# Fitting a nanobody to a charged helical surface

A helical surface that mixes charged and greasy side chains poses an awkward chemical problem. A binder must cover the nonpolar patches without stranding nearby charges away from water. Here that surface belonged to a ribosomal subunit interface protein from unclassified Candidatus Peregrinibacteria, and the binder was a nanobody. Every structure and every statement about binding below came from computational prediction rather than measurement.

Target sequence: MLVHTHVTNLTAPEKEQFESYLEKKLDRIRVFIEAHYPDKDTVKMDVHIQKHNKHTAFEFEYVLHLPRVHQPLVTSETKHTITEPMDSATEKMEGRLRRHFKKLTRE

Starting nanobody: QVQLQESGGGLVQPGGSLRLSCAASGSTFIPDYMGWYRQDPGKGRELVALINIGGGAAYAGSVKGRFTISRDNAKNTVYLEMSSLKPEDTAVYYCNAVYVDEFLNEDEFWGQGTQVTVSS

Structure prediction before any mutation:
């Protein structure tokens, strides 16, 4: 899985916290992807985090491009801490992936 | 109604091996995913290994090459073969099963956990 990260309006300490925490969350998604796409297929992830100064909110987004899938899978959350939206968006992405693969194997 | 029962935990020396088993009962459906998680006291659960209904398996980076997940769909059972065990593998190991129905509703179930202790 190729990962591109886009950081907007984070301070240096906030960026360090984000990057450290992101590594653990990406591992969960990588395990899921590897269970379905062994070594041959290219999977791309765009990760976005943006701080909104009004009311101090952090918007986090995954944009996941699967091989031979026209539309990317997108999950996004906005919370008042860095890690909460990352947890929520990761959990949502796992659910989107489970439902996506169930559709492909429908009986 | 679905119940997961783990077995195979215990105390082992560094470099040793263990085999965990987990049987799902109380449903006629085959879980779409089965997996193993582990948890240190005071920390969140960490994914160790995942296996899909077709046998596609993947592992956390910290256990790749040492652990092997497999499943027997006829018995609704998942296994974790652990080798080259390290003190940092010490944790409570939890079995996980996820069912996805034809309407894409999800049900997730957890076992009660089995202790694995790697100590010299």
């Amino acid at each position: 899985m190729l990962v591109h990260t886009h950081v907007t309006n984070l301070t240096a300490p906030e960026k360090e916290q984000f990057e450290s925490y992101l590594e653990k969350k990406l591992d969960r998604i990588r395990v899921f992807i590897e269970a379905h796409y062994p070594d041959k297929d290219t999977v791309k992830m765009d990760v976005h985090i943006q701080k909104h100064n009004k009311h101090t909110a952090f918007e986090f987004e995954y944009v996941l491009h699967l091989p031979r899938v026209h539309q990317p899978l997108v999950t996004s959350e906005t919370k008042h801490t860095i890690t909460e939206p990352m947890d929520s968006a990761t959990e949502k992405m796992e659910g989107r992936l489970r439902r996506h693969f169930k559709k492909l194997t429908r009986e | 109604q679905v119940q997961l029962q783990e077995s195979g935990g215990g105390l082992v020396q560094p470099g040793g091996s263990l085999r965990l088993s987990c049987a799902a009962s109380g449903s006629t459906f085959i879980p779409d995913y089965m997996g193993w998680y582990r948890q240190d006291p005071g920390k969140g659960r960490e994914l160790v290994a995942l296996i899909n209904i077709g046998g596609g398996a993947a592992y956390a980076g910290s256990v790749k090459g040492r652990f092997t997940i497999s499943r027997d769909n006829a018995k609704n059972t998942v296994y974790l073969e652990m080798s080259s065990l390290k003190p940092e593998d010490t944790a409570v190991y939890y079995c996980n099963a996820v069912y996805v129905d034809e309407f894409l509703n999800e049900d997730e179930f957890w076992g009660q956990g089995t202790q694995v202790t790697v100590s010299s």

Numbering runs sequentially along each chain, without an antibody numbering scheme. Changes were always made in the nanobody, and each variant was built on and compared with the best design so far.

## 1. Asp32 to Ile

Changing Asp32 to Ile in CDR1 gave a far poorer predicted binder. The aspartate had packed against target Lys102 and formed a salt bridge with it. Isoleucine cannot pair with a charge, which probably explained why no reliable complex emerged.

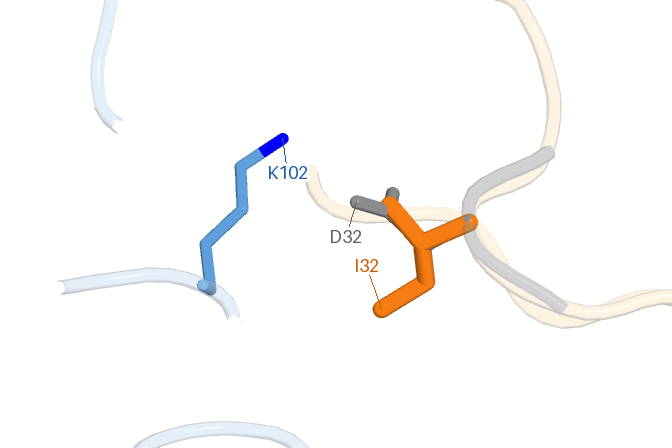
Asp32 to Ile beside target Lys102, with the old side chain gray, the new one orange and target residues blue. The close-ups each come from a single predicted structure, whose polar contacts are dashed; only those that persist from model to model count as bonds in the text.

## 2. Tyr33 to His, Gly56 to Arg

Tyr33 to His in CDR1, with Gly56 to Arg in CDR2, underperformed badly in silico. Tyr33 had rested against target Phe32, His36 and Arg98 and hydrogen-bonded to that histidine, while Gly56 had only grazed target Ala35. The variant could not be placed reliably, and either change might have been responsible.

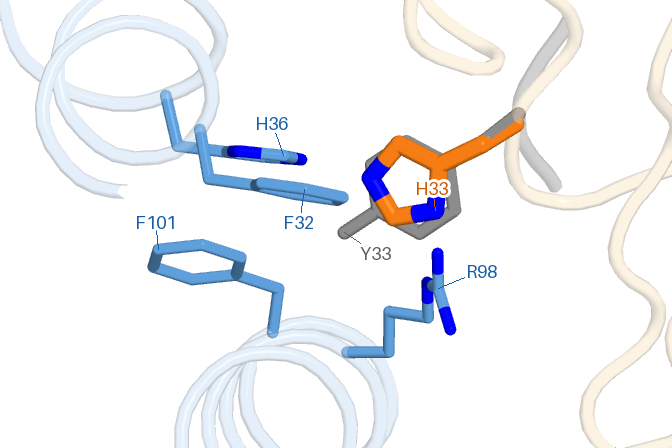
Tyr33 to His near target Phe32, His36, Arg98 and Phe101.

## 3. Ala57 to Val, Leu104 to Ile

Ala57 to Val in CDR2 and Leu104 to Ile in CDR3 were together inferior by the score. Position 57 stayed at the fringe of target Glu34 and Ala35. Leu104 had lain against target Arg99, Lys102 and Lys103, whereas isoleucine, which branches closer to the backbone, merely brushed Arg99.

Nanobody Val100 gained packing but lost its backbone hydrogen bond to target Lys102, suggesting a less favorable loop fit.

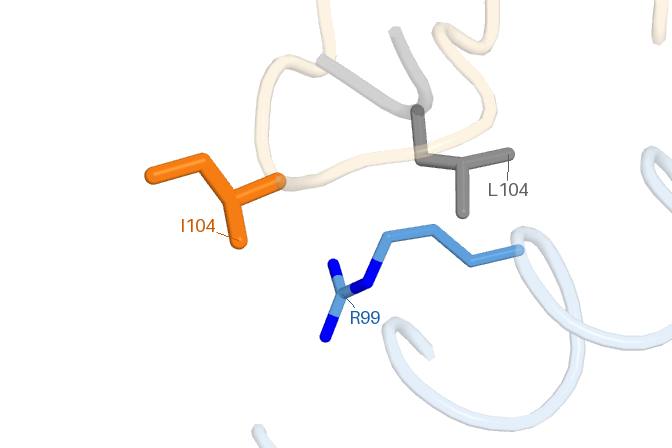
Leu104 to Ile near target Arg99.

## 4. Leu50 to Met, Asn52 to Tyr

Two CDR2 changes, Leu50 to Met and Asn52 to Tyr, made a poorer predicted binder. Methionine preserved the packing on target Val31 and Phe32. Tyrosine still lay against target His36 but lost asparagine's hydrogen bonds to that residue and to the target Ala35 backbone, plausibly the greater cost.

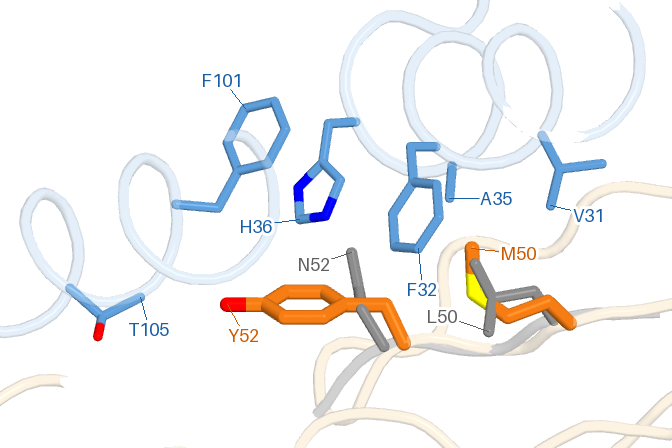
Leu50 to Met and Asn52 to Tyr near target Val31, Phe32, Ala35 and His36.

## 5. Leu104 to Gly

On its own, Leu104 to Gly was predicted to be damaging. Packing on target Arg99, Lys102 and Lys103 dwindled to a faint touch on Arg99, and nanobody Glu106 lost its salt bridge to that arginine. Arginine and lysine have long hydrocarbon stems, which leucine apparently covered usefully.

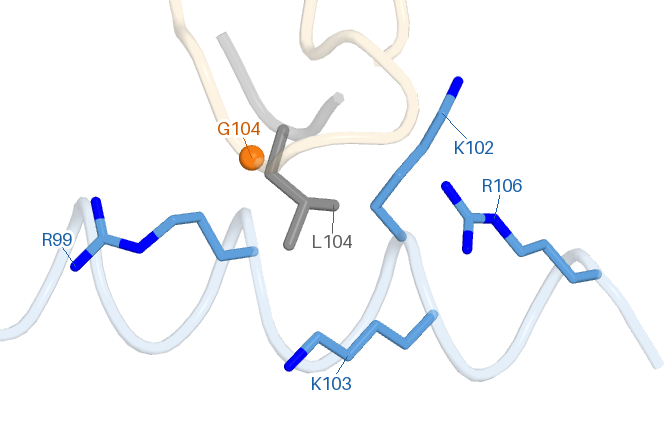
Leu104 to Gly near target Arg99, Lys102 and Lys103.

## 6. Tyr33 to Thr

Tyr33 to Thr was far inferior by the score and yielded no trustworthy complex. Threonine kept a hydroxyl, but on a much shorter side chain. It probably offered nothing to replace the tyrosine's contacts with target Phe32, His36 and Arg98.

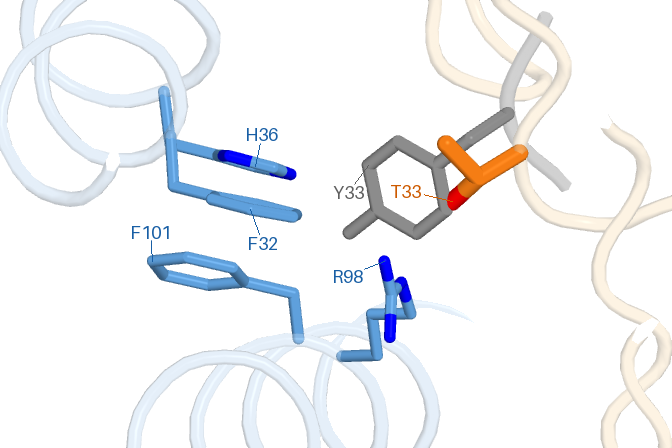
Tyr33 to Thr near target Phe32, His36 and Arg98.

## 7. Phe29 to Ser, Glu108 to Lys

Phe29 to Ser in CDR1, with Glu108 to Lys in CDR3, outperformed the starting design in silico, and both changes were carried forward. Neither original residue had touched the target consistently, nor did the serine. Lys108 sat near the like charge of target Arg98, and nanobody Glu106 lost its salt bridge to target Arg99. These contacts did not explain the gain.

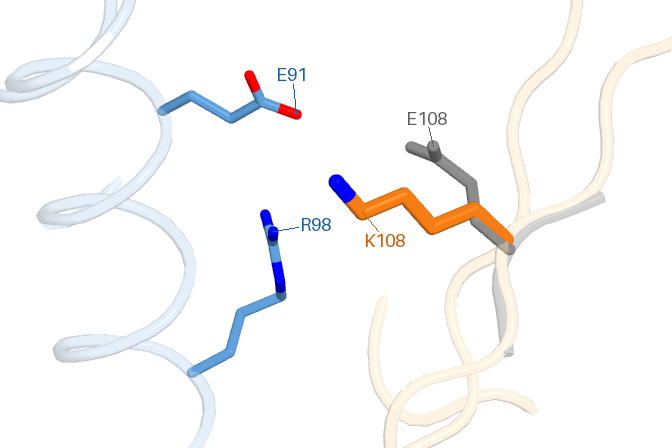
Glu108 to Lys near target Glu91 and Arg98.

## 8. Gly56 to Asn, Leu104 to Gly, Lys108 to Tyr

Combining Gly56 to Asn, Leu104 to Gly and Lys108 to Tyr was predicted to be highly damaging, with no dependable binding position. Removing the leucine from target Arg99, Lys102 and Lys103 had already hurt in variant 5. The effects of asparagine near target Ala35 and tyrosine near target Arg98 could not be separated.

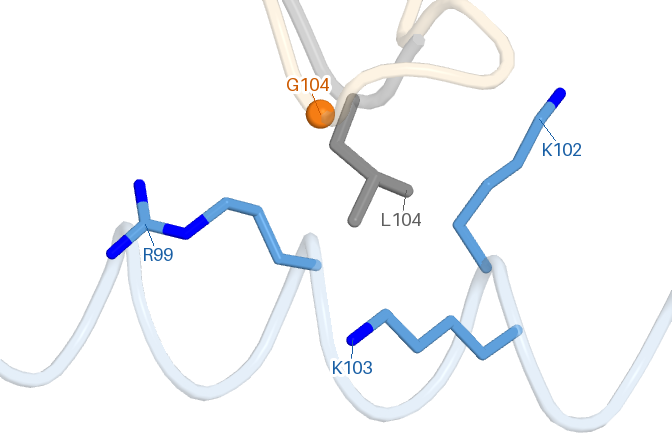
Leu104 to Gly beside target Arg99, Lys102 and Lys103.

## 9. Asp32 to Ile

Repeated in the updated design, Asp32 to Ile again underperformed severely in silico. It removed the partner for the charge of target Lys102, and the complex again became uncertain. Seeing this in two backgrounds strengthened the case for that salt bridge.

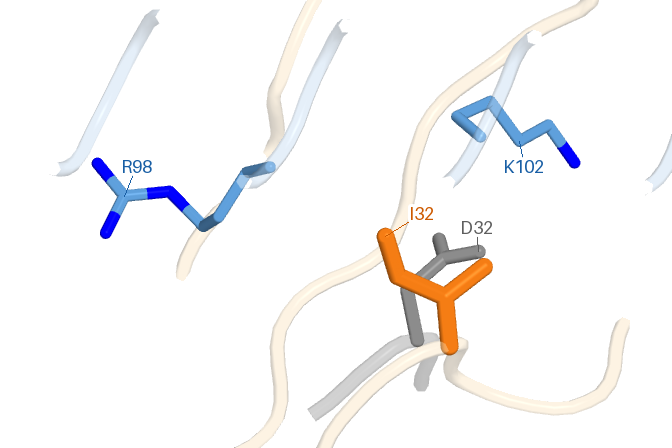
Asp32 to Ile near target Arg98 and Lys102.

## 10. Leu50 to Ala, Asn52 to Asp, Lys108 to Arg

Leu50 to Ala, Asn52 to Asp and Lys108 to Arg together made a much poorer predicted binder, without a credible complex. Alanine offered less cover for target Val31 and Phe32, and aspartate lacked the amide donor suited to the target Ala35 backbone. Arginine kept a positive charge near target Arg98. Any of the three could have contributed.

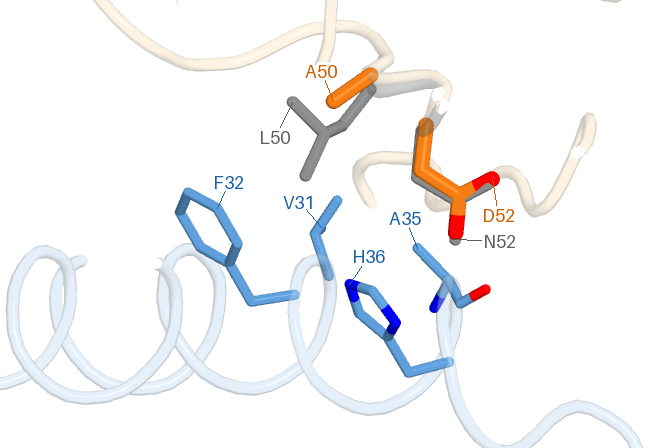
Asn52 to Asp and Leu50 to Ala near target Val31, Phe32, Ala35 and His36.

## 11. Gly56 to Leu, Ala58 to Gly, Val98 to Ala

Gly56 to Leu and Ala58 to Gly in CDR2, with Val98 to Ala in CDR3, were predicted to be advantageous, and all were kept. Leu56 now packed against target Ala35. Gly58 made lighter contact with target Val31, Glu34 and Ala35, as did Ala98 with target Arg98.

The backbones of nanobody Tyr59 and Gly61 gained hydrogen bonds to target Glu34 and Asp27, respectively, although nanobody Asn52 lost its bond to target His36. Smaller side chains may have let the backbone settle closer, but no single change could be credited.

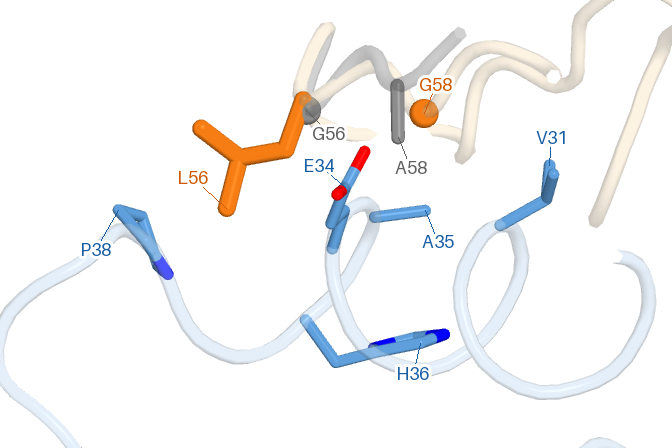
Ala58 to Gly and Gly56 to Leu near target Val31, Glu34, Ala35 and Pro38.

## 12. Val100 to Tyr, Leu104 to Gln

The CDR3 pair Val100 to Tyr and Leu104 to Gln was far inferior by the score. Tyr100 packed on target Arg99 and Lys102 and bonded to the Arg99 backbone, but valine's backbone hydrogen bond to Lys102 disappeared. Gln104 scarcely reached either residue.

The whole nanobody shifted, parting its Tyr33 from target His36 and its Asn52 from the target Ala35 backbone. The new local contacts seemingly could not repay these distant losses.

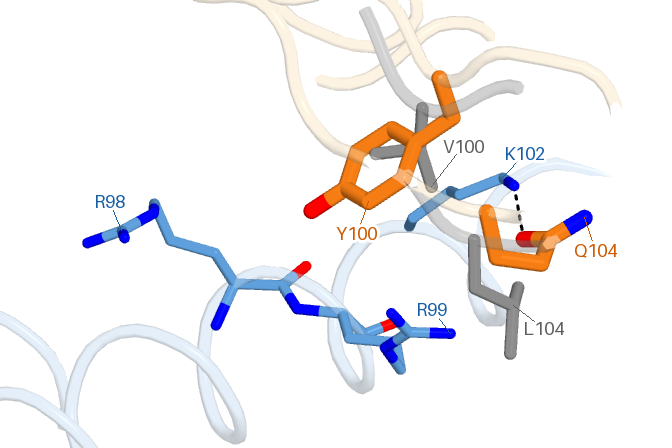
Val100 to Tyr and Leu104 to Gln near target Arg98, Arg99 and Lys102.

## 13. Asp32 to Tyr, Tyr59 to Trp

Asp32 to Tyr, with Tyr59 to Trp in CDR2, underperformed heavily in silico, leaving no convincing complex. Tyr59 had bonded to target Glu34 through its backbone, which tryptophan could in principle also do. Losing the charge opposite target Lys102 was the likelier cause, given variants 1 and 9.

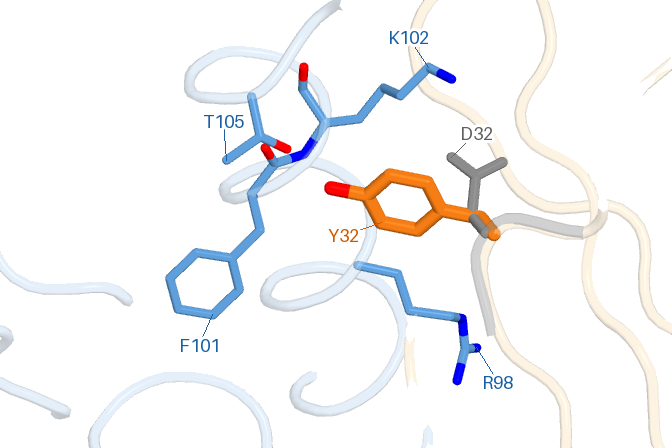
Asp32 to Tyr near target Arg98, Phe101, Lys102 and Thr105.

## 14. Ile53 to Phe, Leu104 to Lys

Ile53 to Phe in CDR2, with Leu104 to Lys, produced a much poorer predicted binder. Phe53 found new packing on target Thr105, but Lys104 lost steady contact altogether, perhaps repelled by target Arg99, Lys102 and Lys103. Nanobody Val100 lost its backbone bond to target Lys102. A new salt bridge from nanobody Glu102 to target Arg106 did not rescue the variant.

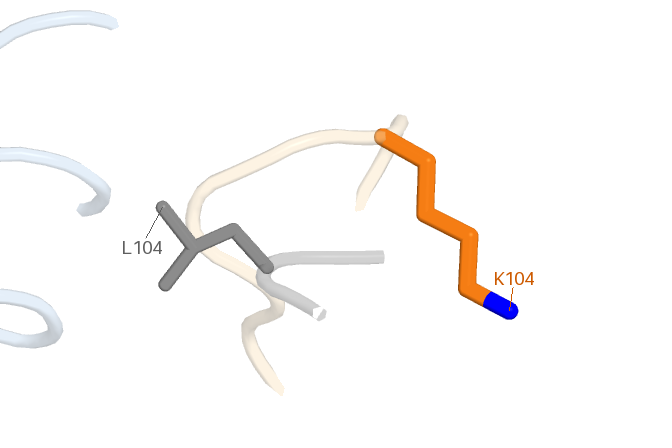
Leu104 to Lys, with no target residue close enough to be drawn.

## 15. Leu56 to Pro

Leu56 to Pro was inferior by the score. Both residues packed on target Ala35, so the contacts offered no clear reason. Proline's rigid ring may have strained the CDR2 turn.

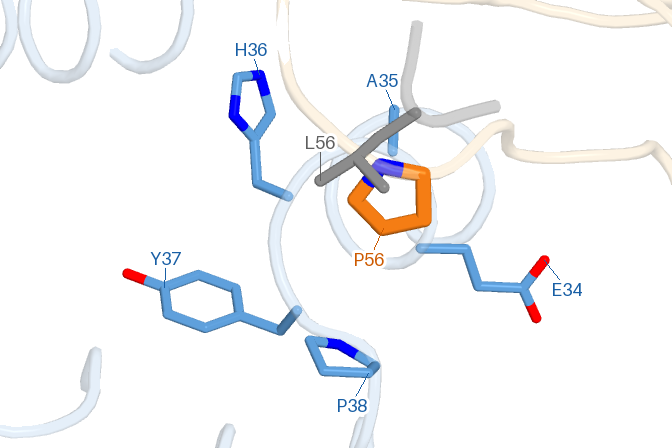
Leu56 to Pro near target Glu34, Ala35, His36 and Pro38.

## 16. Tyr33 to Asp

Tyr33 to Asp gave a far better predicted binder and became the best design so far. Aspartate kept the hydrogen bond to target His36 and the packing on His36 and Arg98, while adding a salt bridge to that arginine. Nanobody Lys108 no longer crowded the same target charge.

Nanobody Leu50 and Asn52 gained packing on target Ala35, and the backbone of framework Arg45 bonded to target Arg28. Threonine had fared badly here in an earlier background, so charge rather than smallness probably drove the gain.

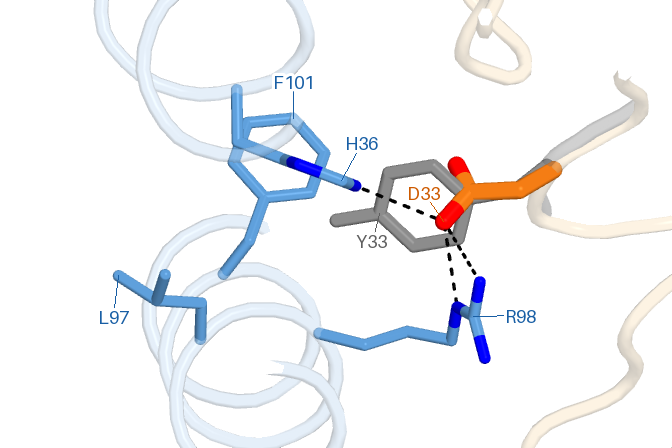
Tyr33 to Asp near target His36, Arg98 and Phe101.

## 17. Glu102 to Tyr

Glu102 to Tyr in CDR3 was predicted to be tolerated, ranking about the same, and was not kept. The hydrogen bond to target Arg106 survived, as it came from the nanobody backbone. The ring added packing on that arginine, while nanobody Asp32 lost packing on target Lys102, perhaps an even trade.

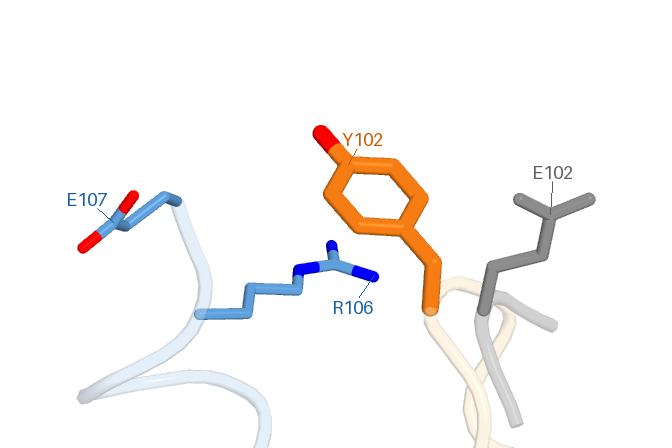
Glu102 to Tyr near target Arg106 and Glu107.

## 18. Gly58 to Leu

Gly58 to Leu was predicted to be severely damaging, and no reliable complex was found. Glycine had lightly touched target Val31, Glu34 and Ala35. That space had earlier accommodated alanine, but leucine was probably too bulky for it.

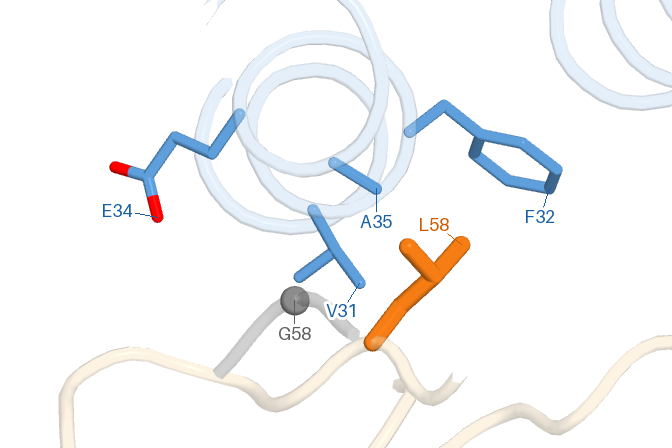
Gly58 to Leu near target Val31, Phe32, Glu34 and Ala35.

## What the predictions favored

The best design overall was variant 16, which carried Ser29, Asp33, Leu56, Gly58, Ala98 and Lys108. It was far superior to the start by the score, with a confidently modelled interface.

Final nanobody: QVQLQESGGGLVQPGGSLRLSCAASGSTSIPDDMGWYRQDPGKGRELVALINIGGLAGYAGSVKGRFTISRDNAKNTVYLEMSSLKPEDTAVYYCNAAYVDEFLNEDKFWGQGTQVTVSS

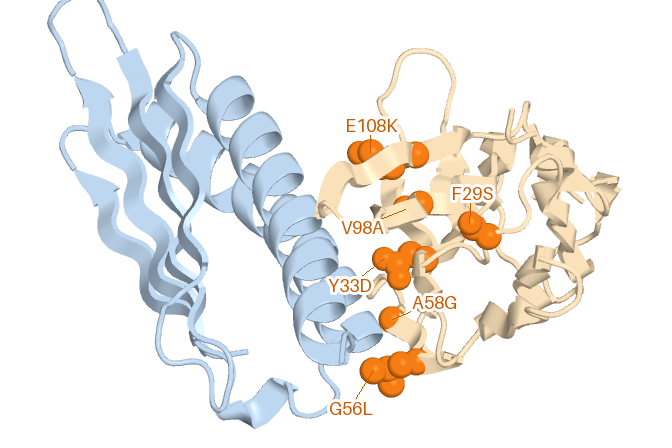
The final complex, with the target pale blue, the nanobody pale orange and side chains that differ from the start as orange spheres.

Above all, the predictions favored acidic side chains facing the target's basic helix: nanobody Asp32 opposite target Lys102, and nanobody Asp33 and Glu106 opposite target Arg98. Nanobody Val100 and Leu104 supplied nonpolar cover along that helix, while Lys108 ended up paired with target Glu91.

Along the target's other helix, the favored nanobody placed Leu47, Leu50 and Leu56 over the stretch from target Val31 to Pro38. Its Asn52 bonded to the target Ala35 backbone, its Lys64 paired with target Glu34, and position 58 stayed tiny.

The changes to avoid, by these predictions, were loss of the charge at nanobody position 32, threonine at 33, proline at 56 and bulk at 58. Every variant that replaced Asn52 or Leu104 also fared worse, although only glycine at 104 was tested alone.